# Editing a nanobody against an archaeal MIP18 family-like protein

The surface this nanobody covers is mostly helical, with nonpolar side chains and histidines alongside a few charged residues and neighboring loops. It belongs to a MIP18 family-like domain-containing protein from Archaea. All structures and binding effects described here come from computation, not from bench measurements.

Target, possibly one domain of the full protein: MPTEKEVIAALKQIIDPHSNISVYEMGLISELKVSKSSVSLTFRPTSQFCPLGVQLAHNIQRRLKQLKGTEKADVKVIGHVHEQMINKSLSEV

Starting nanobody: EVQLVESGGGLVQAGGSLRLFCAASGFTFRYNVDSWLRQAPGKRREWVALIDDDGDTKYADSVKDRFTISRDNAKNTVSLQMNSLKPEDTAIYFCARFVIYIGGELVPARYYWGQGTQVTVSS

Numbering is sequential along each chain, with no antibody scheme applied. Each trial edits the working design, meaning the best so far, and its edits carry forward only if it ranks higher.

## Trial 1: Arg30Thr

Arg30 in CDR1 forms a salt bridge with target Glu92. With threonine there, predicted affinity falls sharply. No reliable binding pose emerges, plausibly because a short, neutral side chain cannot replace the charge pair.

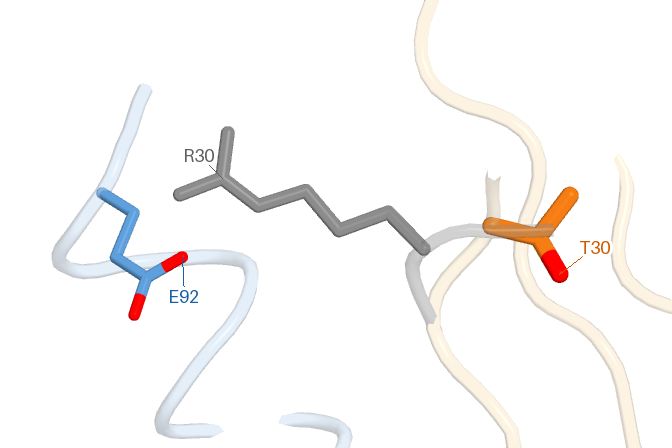
Arg30Thr near target Glu92, with the old side chain gray, the new one orange and the target blue. Each close-up shows one of several predicted models, with close polar atoms joined by dashes; the text follows the consensus of the predictions, so the two can differ.

## Trial 2: Glu105Gln

Glu105 in CDR3 rests against target Arg62, and its backbone hydrogen-bonds to Gln55 and Arg62. Glutamine ranks about the same. It keeps these contacts, suggesting that the negative charge contributes little.

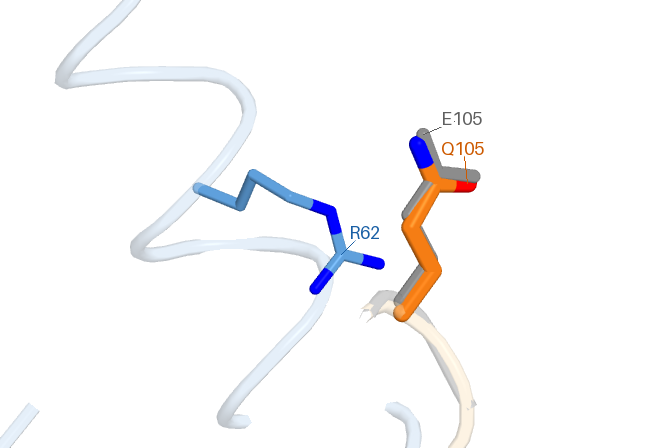
Glu105Gln beside target Arg62.

## Trial 3: Val107Phe

Val107 in CDR3 lies against target His58 and makes a backbone hydrogen bond to Gln55. Predicted binding is weaker with phenylalanine. The binder's placement becomes uncertain, perhaps because the ring needs too much room.

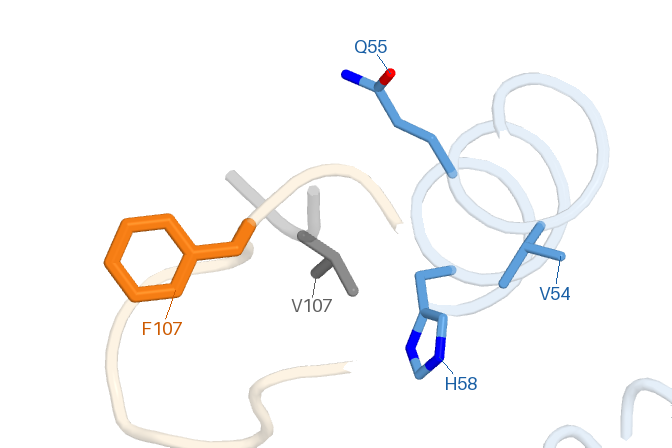
Val107Phe with target Val54, Gln55 and His58.

## Trial 4: Ile100Trp

Ile100 in CDR3 nestles among target Val54, Met85 and Ile86. Tryptophan is computed to be highly unfavorable. The complex has no dependable pose, and the likely cause is an indole too bulky for this nonpolar patch.

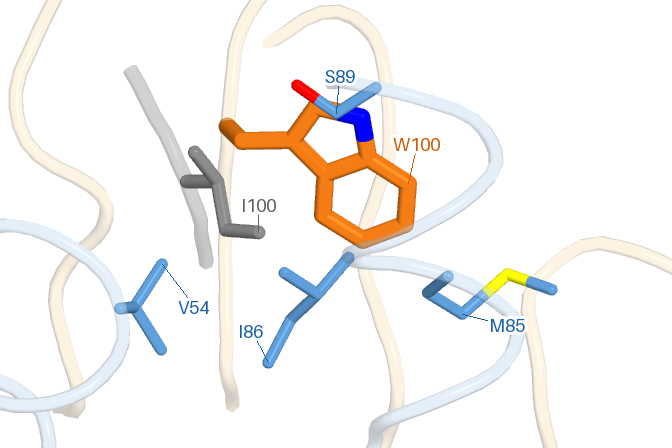
Ile100Trp among target Val54, Met85, Ile86 and Ser89.

## Trial 5: Asn32Tyr + Gly104Tyr

Asn32 in CDR1 only grazes target Met85, as Gly104 in CDR3 does target Arg62. The pair ranks higher and joins the working design. Both tyrosines remain marginal contacts, while binder Phe98 and Glu105 lose some packing. The contacts do not explain the gain, and neither edit can be credited alone.

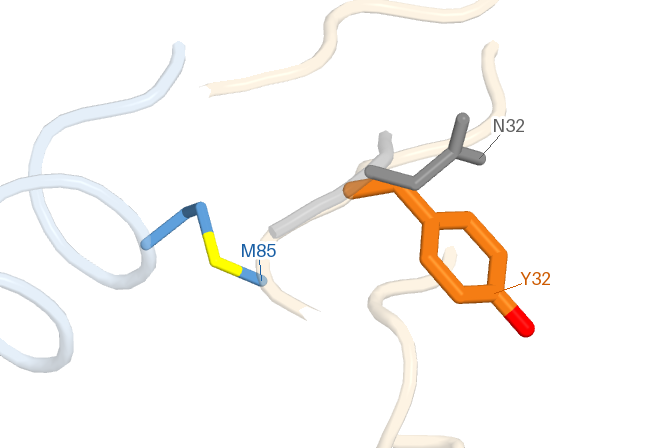
Asn32Tyr near target Met85.

## Trial 6: Tyr31His

Tyr31 in CDR1 lies across target Met85, Lys88, Ser89 and Glu92, hydrogen-bonding to the last. Histidine makes predicted binding much weaker. No convincing pose remains, probably because the smaller ring cannot both cover this helix and reach Glu92.

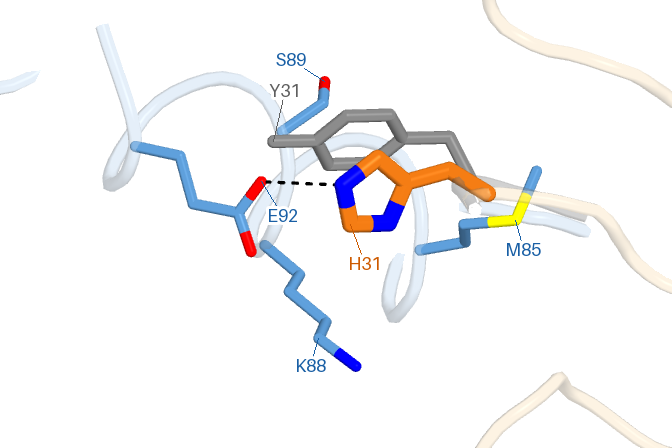
Tyr31His with target Met85, Lys88, Ser89 and Glu92.

## Trial 7: Pro108Thr

Pro108 in CDR3 just brushes target Gln55. Predicted affinity rises with threonine, and the edit is kept.

Thr108 itself hardly engages, but binder Ile102 now meets target His58 and Val93, and binder Phe98 regains Met85. Meanwhile, binder Ile100 leaves Ser89, and Val107 loses its backbone bond to Gln55. Removing proline's constraint may let the loop settle differently.

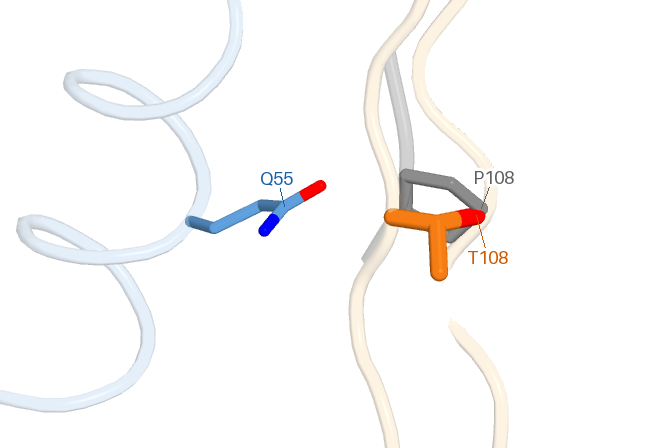
Pro108Thr beside target Gln55.

## Trial 8: Gly103Asp

The backbone of Gly103 in CDR3 hydrogen-bonds to target Arg62. Aspartate leaves predicted affinity essentially unchanged. It finds no stable partner, and binder Ile102 and Ala109 lose contacts while Glu105 returns to target Arg62. This stretch of loop seems to tolerate some rearrangement.

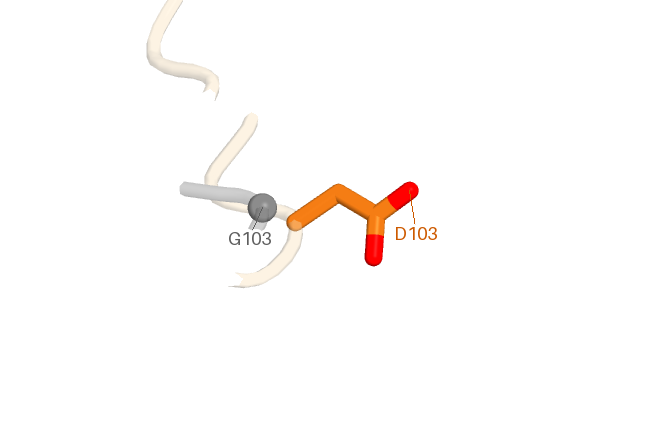
Gly103Asp, with no target residue near enough to draw.

## Trial 9: Arg30Lys

Arg30 pairs with target Glu92 but also sits near the positive Lys88. The lysine variant ranks level with the working design, so arginine stays. Lysine preserves the salt bridge, which, given the threonine result, suggests that a long, positive side chain is what counts.

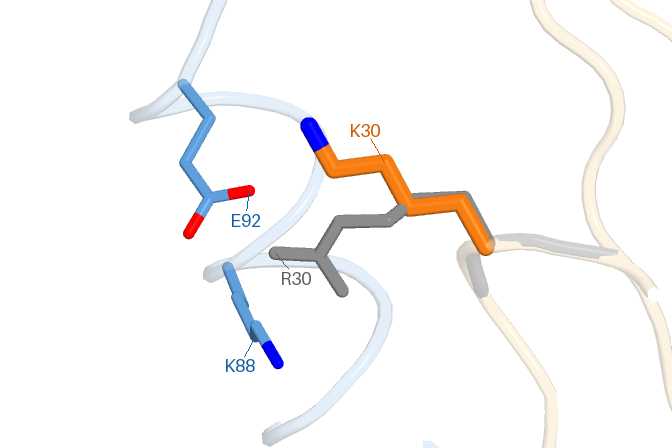
Arg30Lys with target Lys88 and Glu92.

## Trial 10: Phe98Val

Phe98 in CDR3 contacts target Pro51, Val54, His82 and Met85. Valine ranks far lower. The binder cannot be placed with confidence, presumably because valine leaves much of the ring's space empty.

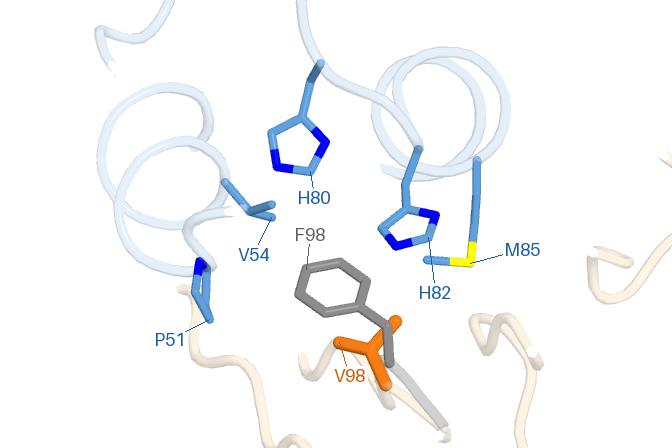
Phe98Val laid onto the earlier design's pose, among target Pro51, Val54, His80, His82 and Met85.

## Trial 11: Asp54Arg + Tyr104Arg

Asp54 in CDR2 forms a salt bridge with target Lys88, while Tyr104 in CDR3 skims target Arg62. Together the edits are computed to be unfavorable. Arg54 puts a positive charge beside Lys88, Arg104 stays peripheral, and binder Ala109 loses its backbone bond to Gln55. Repulsion is a reasonable explanation, though neither edit is tested alone.

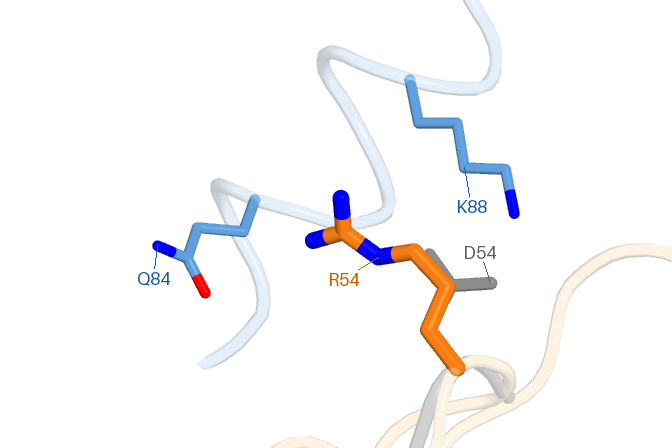
Asp54Arg near target Gln84 and Lys88.

## Trial 12: Asp56His

Asp56 in CDR2 has no consistent partner on the target. With histidine, predicted binding is stronger, and the edit carries forward. His56 leans on target Gln84 and hydrogen-bonds to it, which apparently outweighs binder Ile102 losing touch with target His58.

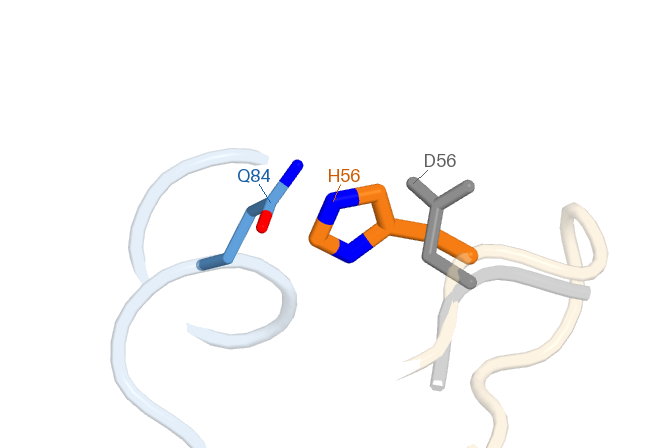
Asp56His beside target Gln84.

## Trial 13: Ala109Asp

Ala109 in CDR3 tucks against target Pro51 and Val54, with a backbone hydrogen bond to Gln55. Predicted affinity falls steeply with aspartate. Asp109 hydrogen-bonds to Gln55 and still touches Val54, but both it and binder Phe98 lose Pro51, and binder Tyr111 separates from target Phe49. A carboxylate on this nonpolar surface probably disturbs the surrounding packing.

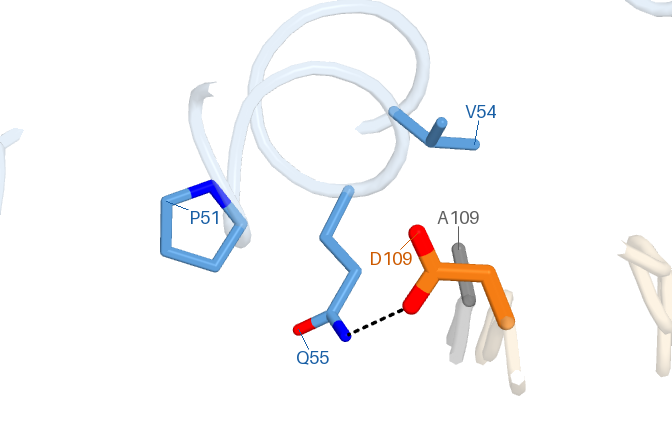
Ala109Asp with target Pro51, Val54 and Gln55.

## Trial 14: Phe98Tyr

The Phe98 ring sits among target Pro51, Val54, His82 and Met85. Adding a hydroxyl is computed to be strongly unfavorable. Tyr98 loses Val54, binder Ala109 loses Pro51 and Gln55, and binder Tyr111 no longer bonds to the Phe49 backbone. Taken with the valine result, this suggests a site closely fitted to phenylalanine.

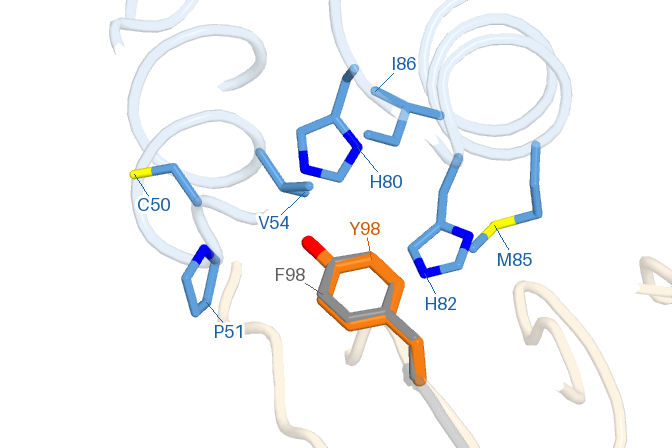
Phe98Tyr surrounded by target residues including Pro51, Val54, His82 and Met85.

## Trial 15: Val33Ser

Val33 in CDR1 touches target His82 and Met85. Serine ranks higher and enters the working design. It keeps both contacts and adds a hydrogen bond to His82, a likely source of the gain. Elsewhere, binder Lys58 bonds to the backbone of target Val81, binder Asp54 packs against Lys88, and binder Ile102 returns to target His58.

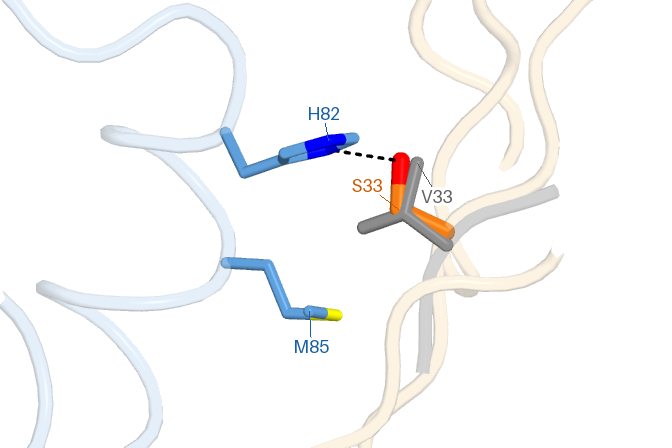
Val33Ser with target His82 and Met85.

## Trial 16: Val107Asn

Val107 now contacts only target His58. Predicted binding is far weaker with asparagine. Asn107 hydrogen-bonds to His58 and Arg62, and binder Phe98 and Thr108 gain packing, but binder Tyr31 and Ser33 lose Met85, and Ile102 loses His58. The new bonds seem not to repay those losses. Since phenylalanine also ranks lower, this position probably suits a compact, nonpolar residue.

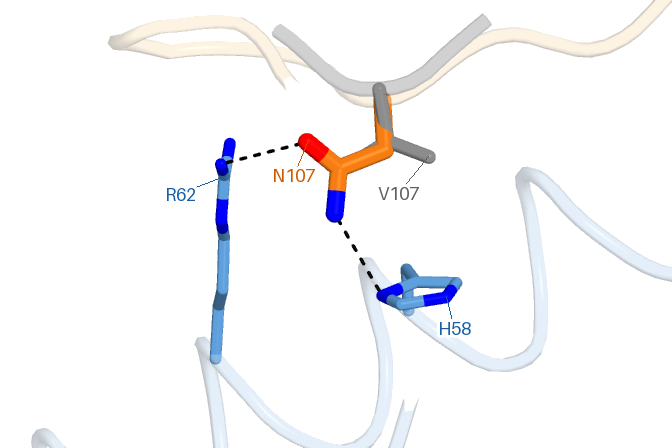
Val107Asn near target His58 and Arg62.

## The best design: Asn32Tyr + Val33Ser + Asp56His + Gly104Tyr + Pro108Thr

The working design from trial 15 is the best overall. It ranks far higher than the start, and its interface is predicted with confidence.

Final sequence: EVQLVESGGGLVQAGGSLRLFCAASGFTFRYYSDSWLRQAPGKRREWVALIDDDGHTKYADSVKDRFTISRDNAKNTVSLQMNSLKPEDTAIYFCARFVIYIGYELVTARYYWGQGTQVTVSS

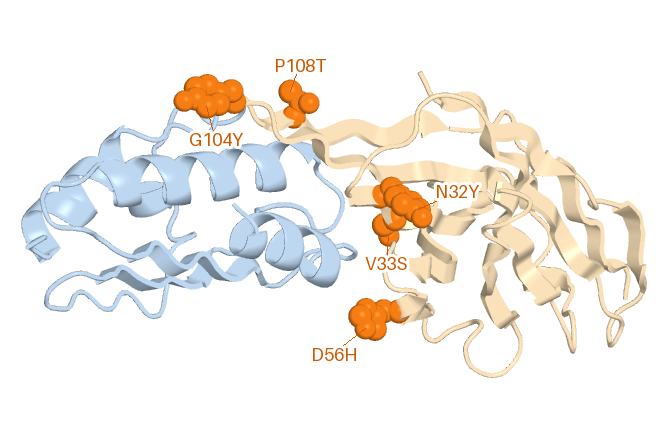
The whole final complex, with the target pale blue, the binder pale orange and side chains that differ from the start as orange spheres.

## What this target wants from a binder

The predictions favor closely fitted nonpolar side chains over target Pro51, Val54, Met85 and Ile86. The binder supplies these through Phe98, Ile100 and the small Ala109, while Val107 covers target His58. Binder Tyr111 adds packing and hydrogen bonds around target Phe49 and His82, though no edit tests it directly.

Among the polar contacts, the predictions favor arginine or lysine at binder position 30 and tyrosine at 31, both facing target Glu92. They also favor serine at 33 for target His82 and histidine at 56 for target Gln84, with binder Asp53 and Asp54 pairing with target Lys88. Binder Thr108 and the Tyr32 and Tyr104 pair are preferred despite little direct contact.

The changes to avoid, as computed, are extra bulk at binder positions 100 and 107, shrinking the rings at 31 and 98, and added polarity at 98, 107 or 109. Removing the charge at 30 is also disfavored, as is probably a positive charge at 54. A new hydrogen bond appears to help predicted binding only when the central packing survives.